# Mutating a minibinder against a TnsA endonuclease N-terminal domain protein

The target is a TnsA endonuclease N-terminal domain-containing protein from Eubacteriales, possibly just one domain of it. Its site combines β-strand surface with neighbouring helices and loops.

Target sequence: MRKQIQKERCTKIKLEKCPRVCCLYDKVQLAVARMLNADPSIVQIECNIPLSLDEIPNDDLNLPSETYTTDFVIHFTDGKTAVREAVFRSHLSRPSVAERLELSRRYWQQQGIDDWGIIIDKERVP

Starting 84-residue minibinder: QRFLLLRNAGADPGRRGRFEVIDLDDPDEPRAIRPEDLEGYLPSLLPASAVPEILRRARELFARMFFGSEAAADAAYRRFAARQ

The predicted pose of the binder on its target:
């Protein structure tokens, strides 16, 4: 999940399992993308998936941006689908991050995806 | 390089009130975090420098994100306790 900062640079990477070039905006997002691409249980990854705010109840959420995206939708070899948002561990206490994550969770719940999760760095940030 | 996965613990409506923490280096050992355990767990998840206000805010956010609200987290706990 990423609040769009229009002028922020991203790392553009073509991953074998992604049909499109992924825009990766930070080190955690990049490392997670590489880990998912290397996972033999995953057959396809979609990245930077736009969320349609018109389809999601969000009147209780503070969403100042006009656009939000999901970092990764992953398709497993057994046909199951999951959503993964890559987040710095230190950002988990930020209200804006939580608002975006809750939006993502609601969106994918409506799409019938029950396997929704957040991937964070395991090591403590100094 | 190393990651934790924080995810919803269930596919059915009654399980929305749980989340799991999975060490991706040891994914066969998920740790389920119940609503009543959240306050005790958060200090281990956040930076060591997190002050009480940051911990309180994180509890609010995680309760909303994984349990729907602090009220929903309390309701999930009551359903769990009633099944004991």
């Amino acid at each position: 999940m990423r609040k769009q900062i229009q002028k922020e640079r991203c790392t553009k990477i073509k991953l074998e399992k992604c049909p499109r070039v992924c825009c990766l905006y930070d080190k955690v997002q990049l490392a997670v993308a590489r880990m998912l691409n290397a996972d033999p249980s995953i057959v396809q990854i979609e990245c930077n998936i736009p969320l349609s705010l018109d389809e999601i109840p969000n009147d209780d959420l503070n969403l100042p941006s006009e656009t939000y995206t999901t970092d990764f939708v992953i398709h497993f070899t057994d046909g199951k689908t999951a959503v993964r948002e890559a987040v710095f561990r230190s950002h988990l206490s930020r209200p804006s991050v939580a608002e975006r994550l809750e939006l993502s969770r609601r969106y994918w719940q409506q799409q019938g995806i029950d396997d929704w999760g957040i991937i964070i760095d395991k090591e403590r940030v100094p | 390089q190393r990651f934790l996965l924080l995810r919803n613990a269930g596919a059915d409506p009654g399980r929305r009130g749980r989340f799991e923490v999975i060490d991706l280096d040891d994914p066969d050992e998920p740790r389920a975090i119940r609503p009543e355990d959240l306050e005790g767990y958060l200090p281990s998840l956040l930076p060591a420098s997190a002050v009480p206000e940051i911990l309180r805010r994180a509890r609010e956010l995680f309760a909303r994100m994984f349990f729907g609200s602090e009220a929903a987290a309390d309701a999930a706990y009551r359903r769990f306790a009633a099944r004991q």

All structures and binding effects described here are computed predictions rather than measurements. Each trial is compared with the template, meaning the best design so far, and mutations always refer to the binder.

## 1. Leu6Lys/Arg16Trp/Leu61Tyr

This combination is predicted to be strongly deleterious. In the template, Leu6 pairs its backbone with target Ile118 and lies against target Ile120, Leu61 touches target Ala98, and Arg16 has no stable partner. The variant cannot be placed reliably on the target. Disturbing two hydrophobic contacts is a plausible cause, but the mutations cannot be separated.

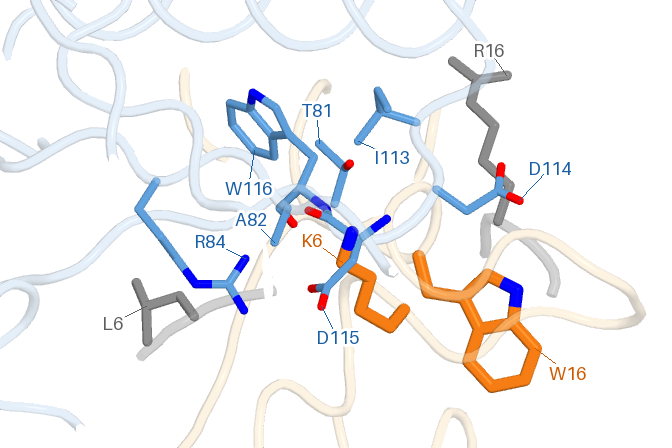
Leu6Lys and Arg16Trp overlaid on the template pose near target Arg84, Asp115 and Trp116, with old side chains gray, new ones orange and target residues blue. Here and below, any dashes link polar atoms that lie close in one sampled model; the text goes by what most predictions agree on, which may be fewer bonds.

## 2. Leu24Ala/Leu45Glu/Phe66Leu

The modelled interaction gets weaker. Ala24 only grazes target Met35, Glu45 loses leucine's contacts with target Arg89 and Leu92, and Leu66 no longer reaches target Trp116. The binder shifts, and the reduced nonpolar contact probably accounts for the decline.

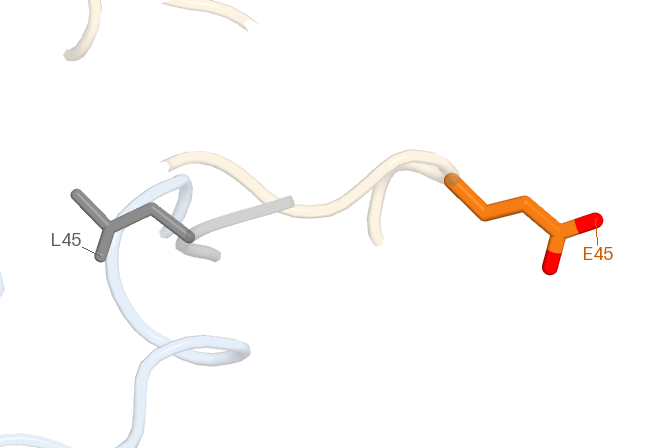
Leu45Glu, with the template overlaid on the new pose and no target residue close enough to draw.

## 3. Leu5Ala/Leu45Met/Ala58Leu

The predicted effect is deleterious. Leu5, in the first strand, rests on target Arg84 and Gly117, whereas alanine hardly reaches the surface. Met45 loses its hold on target Arg89 and Leu92. Leu58, in the second helix, picks up Leu92, apparently without making up the difference.

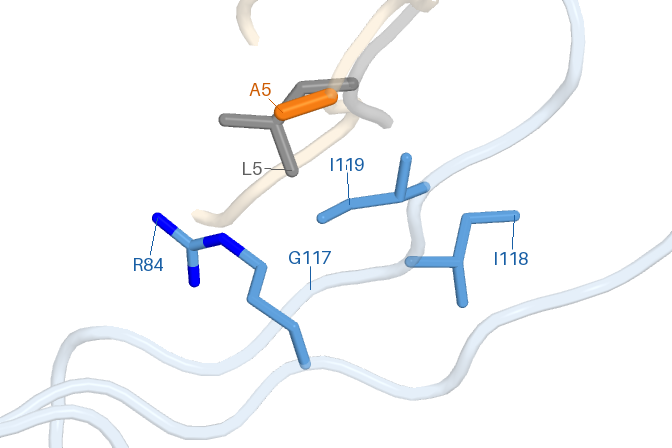
Leu5Ala beside target Arg84, Gly117, Ile118 and Ile119.

## 4. Phe3Val/Leu45Val

This pair is predicted to be neutral, so the template stays. Phe3 covers target Ala31, Val32, Met35 and Ile119; valine keeps the last two and adds Ile120. Val45 disengages, but the shifted binder brings Tyr41 onto target Arg89 and Leu55 onto target Ser93, which may compensate.

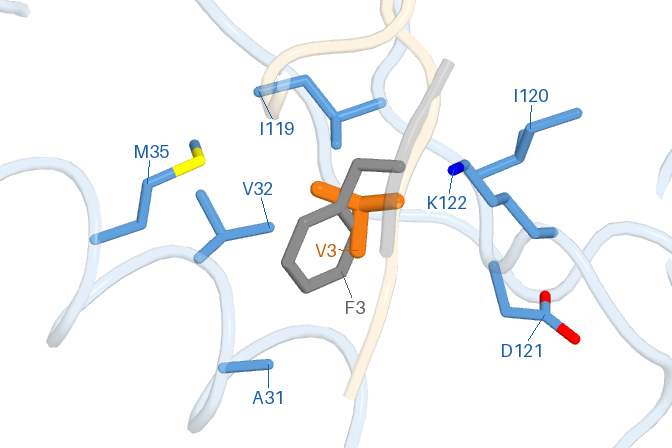
Phe3Val among target Ala31, Val32, Met35, Ile119 and Ile120.

## 5. Asp25Ser/Arg64Lys

Here the computed interaction weakens. Position 25 skims target Lys122 either way, while Lys64 loses arginine's faint contacts with target Asp60, Leu61 and Glu102. Elsewhere, the backbone hydrogen bonds from binder Ser44 and Leu45 to target Arg89 disappear as other contacts form. The small local changes offer no clear explanation.

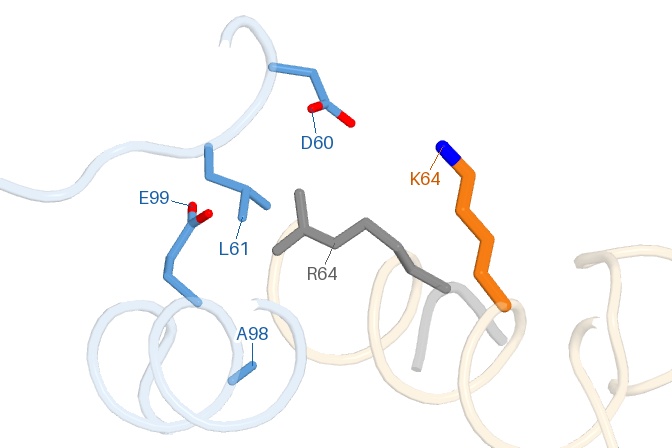
Arg64Lys near target Asp60, Leu61, Ala98 and Glu99.

## 6. Ser44Gln/Met65Lys

The modelled interaction becomes much weaker. Met65, in the second helix, sits against target Leu101, Trp116 and Ile118. Lysine leaves that hydrophobic patch and lies beside the similarly charged target Arg105. That looks costly, although Gln44 also loses a backbone hydrogen bond to target Arg89.

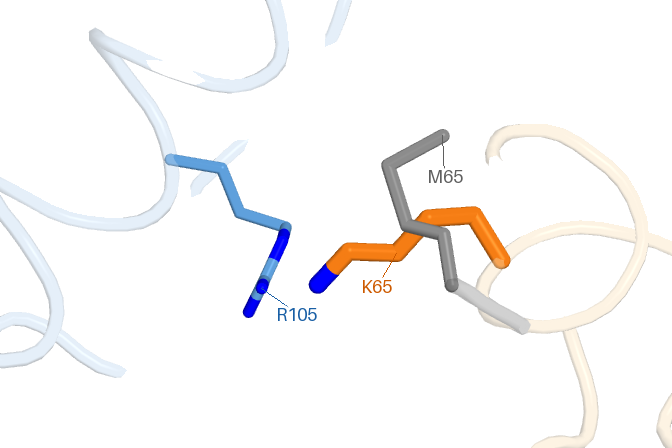
Met65Lys beside target Arg105, with the template overlaid on the new pose.

## 7. Asp23Ser/Leu45Ile

Predicted binding is essentially unchanged, and neither mutation is kept. Ser23 replaces a salt bridge to target Lys122 with a hydrogen bond, and Ile45 only brushes target Arg89, Leu92 and Ile120. Neither original side chain seems indispensable.

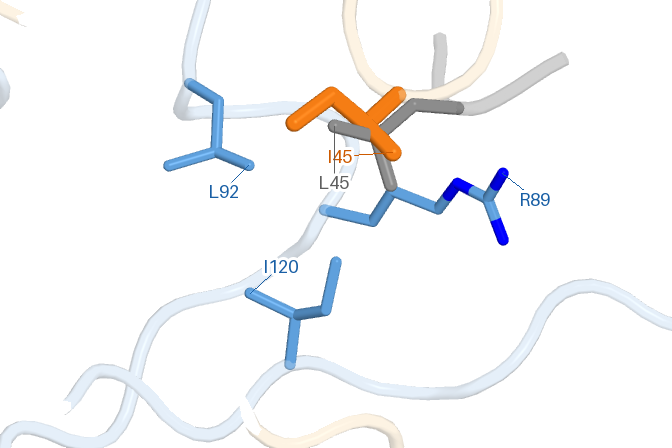
Leu45Ile near target Arg89, Leu92 and Ile120.

## 8. Ala48Met/Phe62Asp

A strongly deleterious effect is predicted. Loop residue Ala48 has little contact to lose, but Phe62 rests on target Leu92, and aspartate finds no partner. Binder Leu61 and Phe66 also come off target Ala98 and Trp116, suggesting that a charge unsettles this nonpolar helix face.

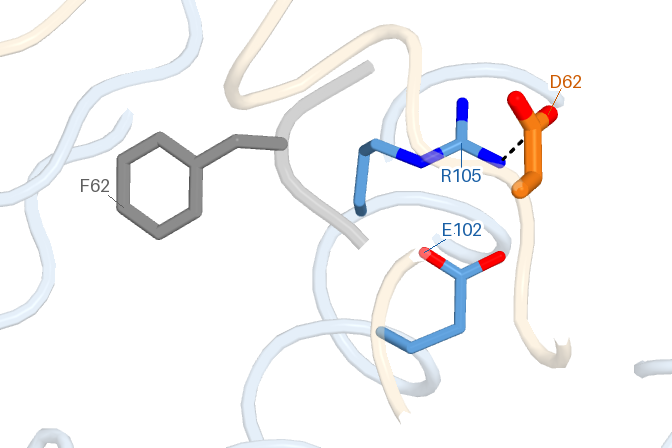
Phe62Asp near target Glu102 and Arg105, with the template overlaid on the new pose.

## 9. Asp37Thr/Pro43Arg

The prediction is neutral, leaving the template in place. Neither first-helix position has a stable target contact before or after. Binder Phe62 gains target Ile118 while binder Pro47 loses target Ser90, perhaps an even trade.

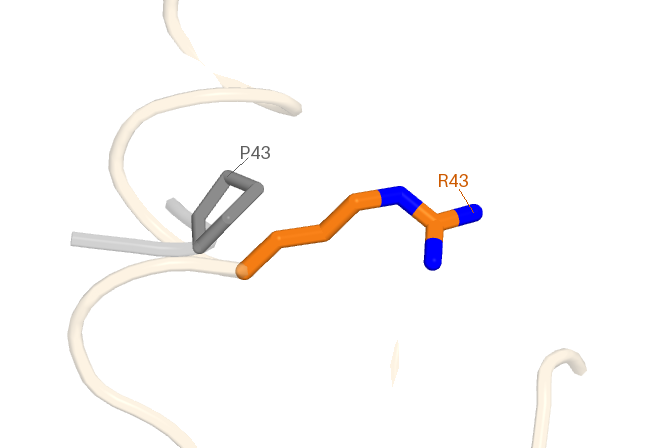
Pro43Arg, with no target residue within drawing range.

## 10. Phe62Val/Met65Glu

Together these make the modelled interaction far weaker. Val62 loses target Leu92, Glu65 loses target Leu101, Trp116, Ile118 and Arg105, and the binder shifts. Both charges have now fared badly at position 65, which fits a need for hydrophobic packing, though neither is tested alone.

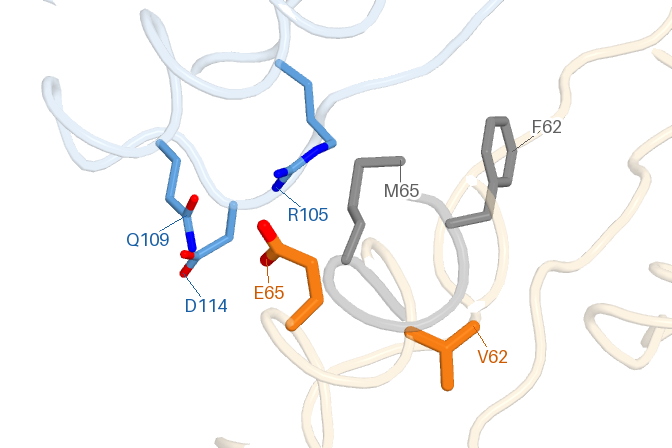
Met65Glu and Phe62Val near target Arg105, Gln109 and Asp114, with the template overlaid on the new pose.

## 11. Leu4Lys/Arg16Met/Met65Leu

This set is predicted to be highly deleterious. Leu4 pairs its backbone with target Ile120 and lies against Ile120 and Lys122. Lysine loses all of this, and binder Arg2 separates from target Lys122 as the pose moves. Met16 and Leu65 touch target Arg105, and Leu65 retains target Trp116. Disrupted strand pairing is therefore a likely cause, though the other mutations may contribute.

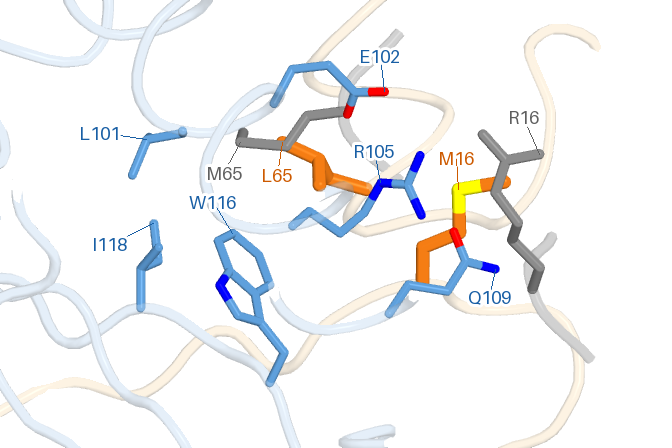
Met65Leu and Arg16Met near target Leu101, Arg105, Trp116 and Ile118.

## 12. Glu39Leu/Ala50Val

The modelled interaction gets stronger, and this variant becomes the template. Neither position 39 in the first helix nor loop position 50 contacts the target steadily, before or after. The binder shifts, placing Tyr41 on target Arg89 and Leu55 on target Ser93, while its Arg57 bonds to the backbone of target Asp60. Its Ser44 and Leu45 lose their bonds to Arg89. The benefit may be indirect, through the binder's own conformation.

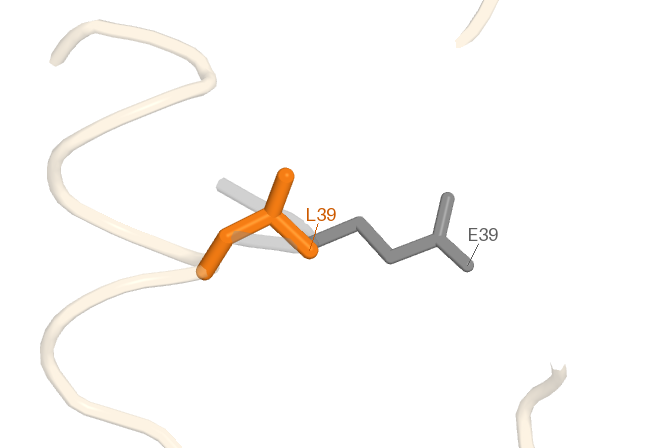
Glu39Leu, with the previous template overlaid on the new pose and no target residue near enough to show.

## 13. Pro43Glu/Ile54Val/Leu55Lys

The computed interaction weakens sharply. Position 43 remains without a partner and position 54 stays marginal, but Lys55 loses leucine's contact with target Ser93. Binder Tyr41 also leaves target Arg89. A charge at 55 might disturb helix packing, but the contacts hardly explain so large a drop.

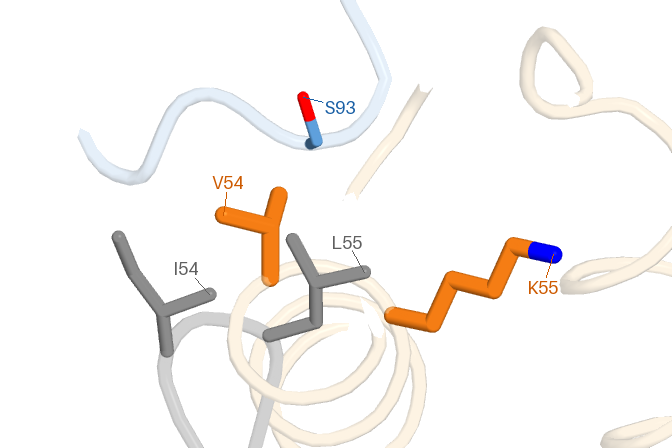
Leu55Lys and Ile54Val near target Ser93, with the template overlaid on the new pose.

## 14. Tyr41Phe/Pro43Arg/Ala81Leu

These mutations are predicted to be beneficial, and all three join the template. Phe41 gives up tyrosine's contact with target Arg89, and none of the new side chains engages the target steadily. The pose shifts, restoring the backbone bonds from binder Ser44 and Leu45 to Arg89 and setting Leu45 against target Ile120. Again the effect looks indirect. Pro43Arg also appears in neutral trial 9, and no single mutation can be credited.

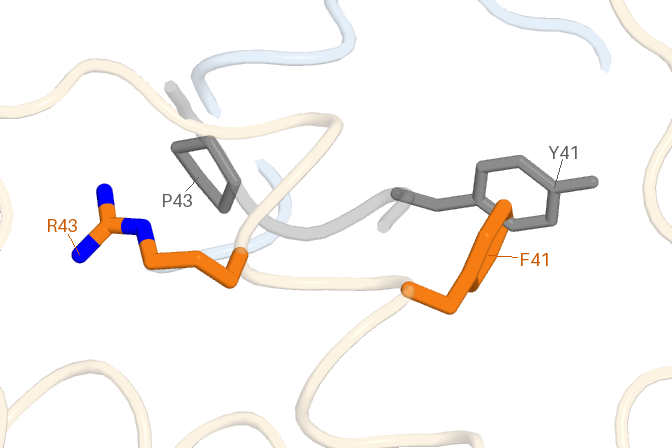
Tyr41Phe and Pro43Arg, with the previous template overlaid on the new pose and no target residue in range.

## 15. Leu5His/Arg7Phe

The predicted result is severely deleterious. His5 loses leucine's packing against target Arg84 and Gly117, and Phe7 cannot make arginine's salt bridge to target Asp115. The binder adopts a different pose, suggesting that this stretch of strand helps position it.

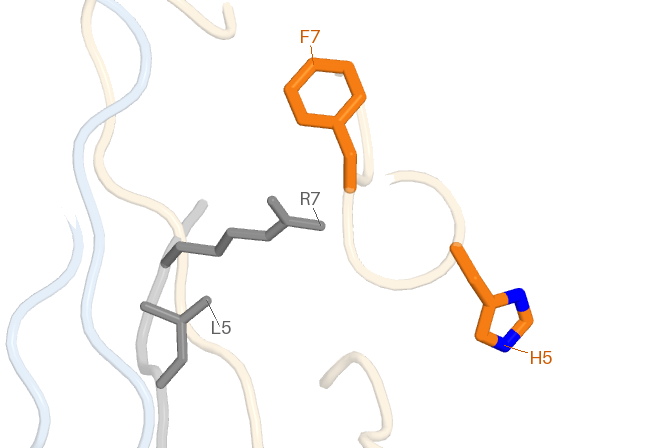
Leu5His and Arg7Phe, with the template overlaid on the new pose and no target residue close enough to appear.

## 16. Leu4Gln/Arg7Lys/Leu24Trp

The modelled interaction gets much weaker. Lys7 preserves the salt bridge to target Asp115, and Trp24 touches target Leu36 and Ile119 as well as Met35. Gln4 keeps the backbone bond to target Ile120 but stops packing against it. Along with trial 11, this hints that position 4 needs a nonpolar side chain, although tryptophan's bulk could also be responsible.

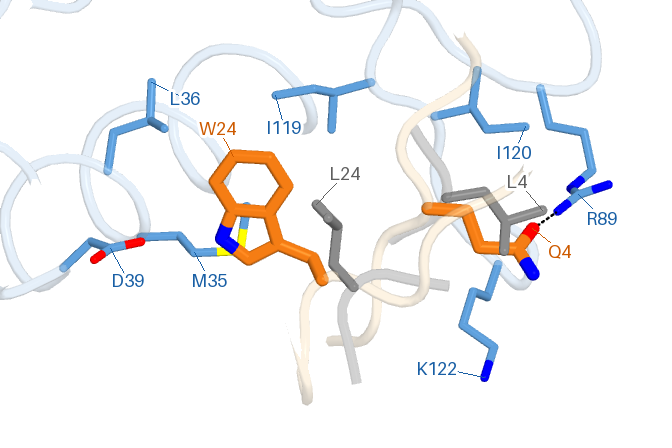
Leu4Gln and Leu24Trp near target Met35, Leu36, Ile119, Ile120 and Lys122.

## The resulting design

The best design comes from trial 14 and carries Glu39Leu/Tyr41Phe/Pro43Arg/Ala50Val/Ala81Leu. Its predicted interaction is far stronger than the starting design's, and its interface is modelled with confidence.

Final sequence: QRFLLLRNAGADPGRRGRFEVIDLDDPDEPRAIRPEDLLGFLRSLLPASVVPEILRRARELFARMFFGSEAAADAAYRRFLARQ

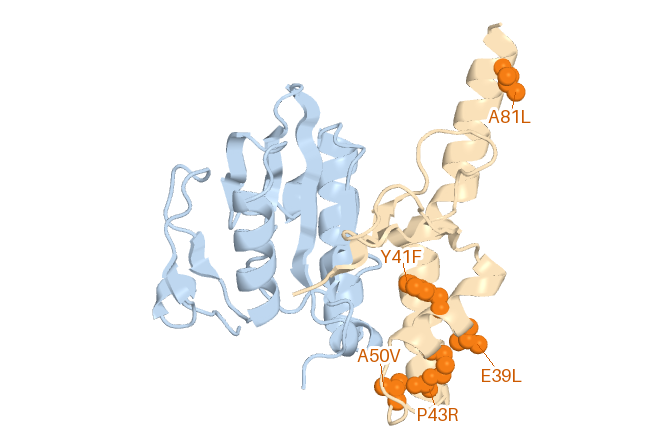
The final complex, with the target pale blue, the binder pale orange and the mutated side chains as orange spheres.

## What this target wants from a binder

The predictions favor a binder whose positions 2, 4 and 6 pair through their backbones with target Lys122, Ile120 and Ile118. Nonpolar side chains suit positions 3 to 6, with valine apparently tolerated at 3, and a positive charge at 7 complements target Asp115.

They also favor a hydrophobic helix face, where binder Leu61, Phe62 and Met65 cover target Leu92, Ala98, Leu101 and Trp116. At the edges, binder Arg64 and Asp23 form salt bridges with target Glu99 and Lys122, while positions 23 and 45 tolerate some substitution.

Combinations that put charges at binder positions 4, 6, 55, 62 or 65, or replace Leu5, are predicted to do poorly and are best avoided, although no mutation is tested alone. The favored changes leave the core interface residues intact and mostly add hydrophobicity elsewhere, with only Val50 ending up against the target, at Ser93.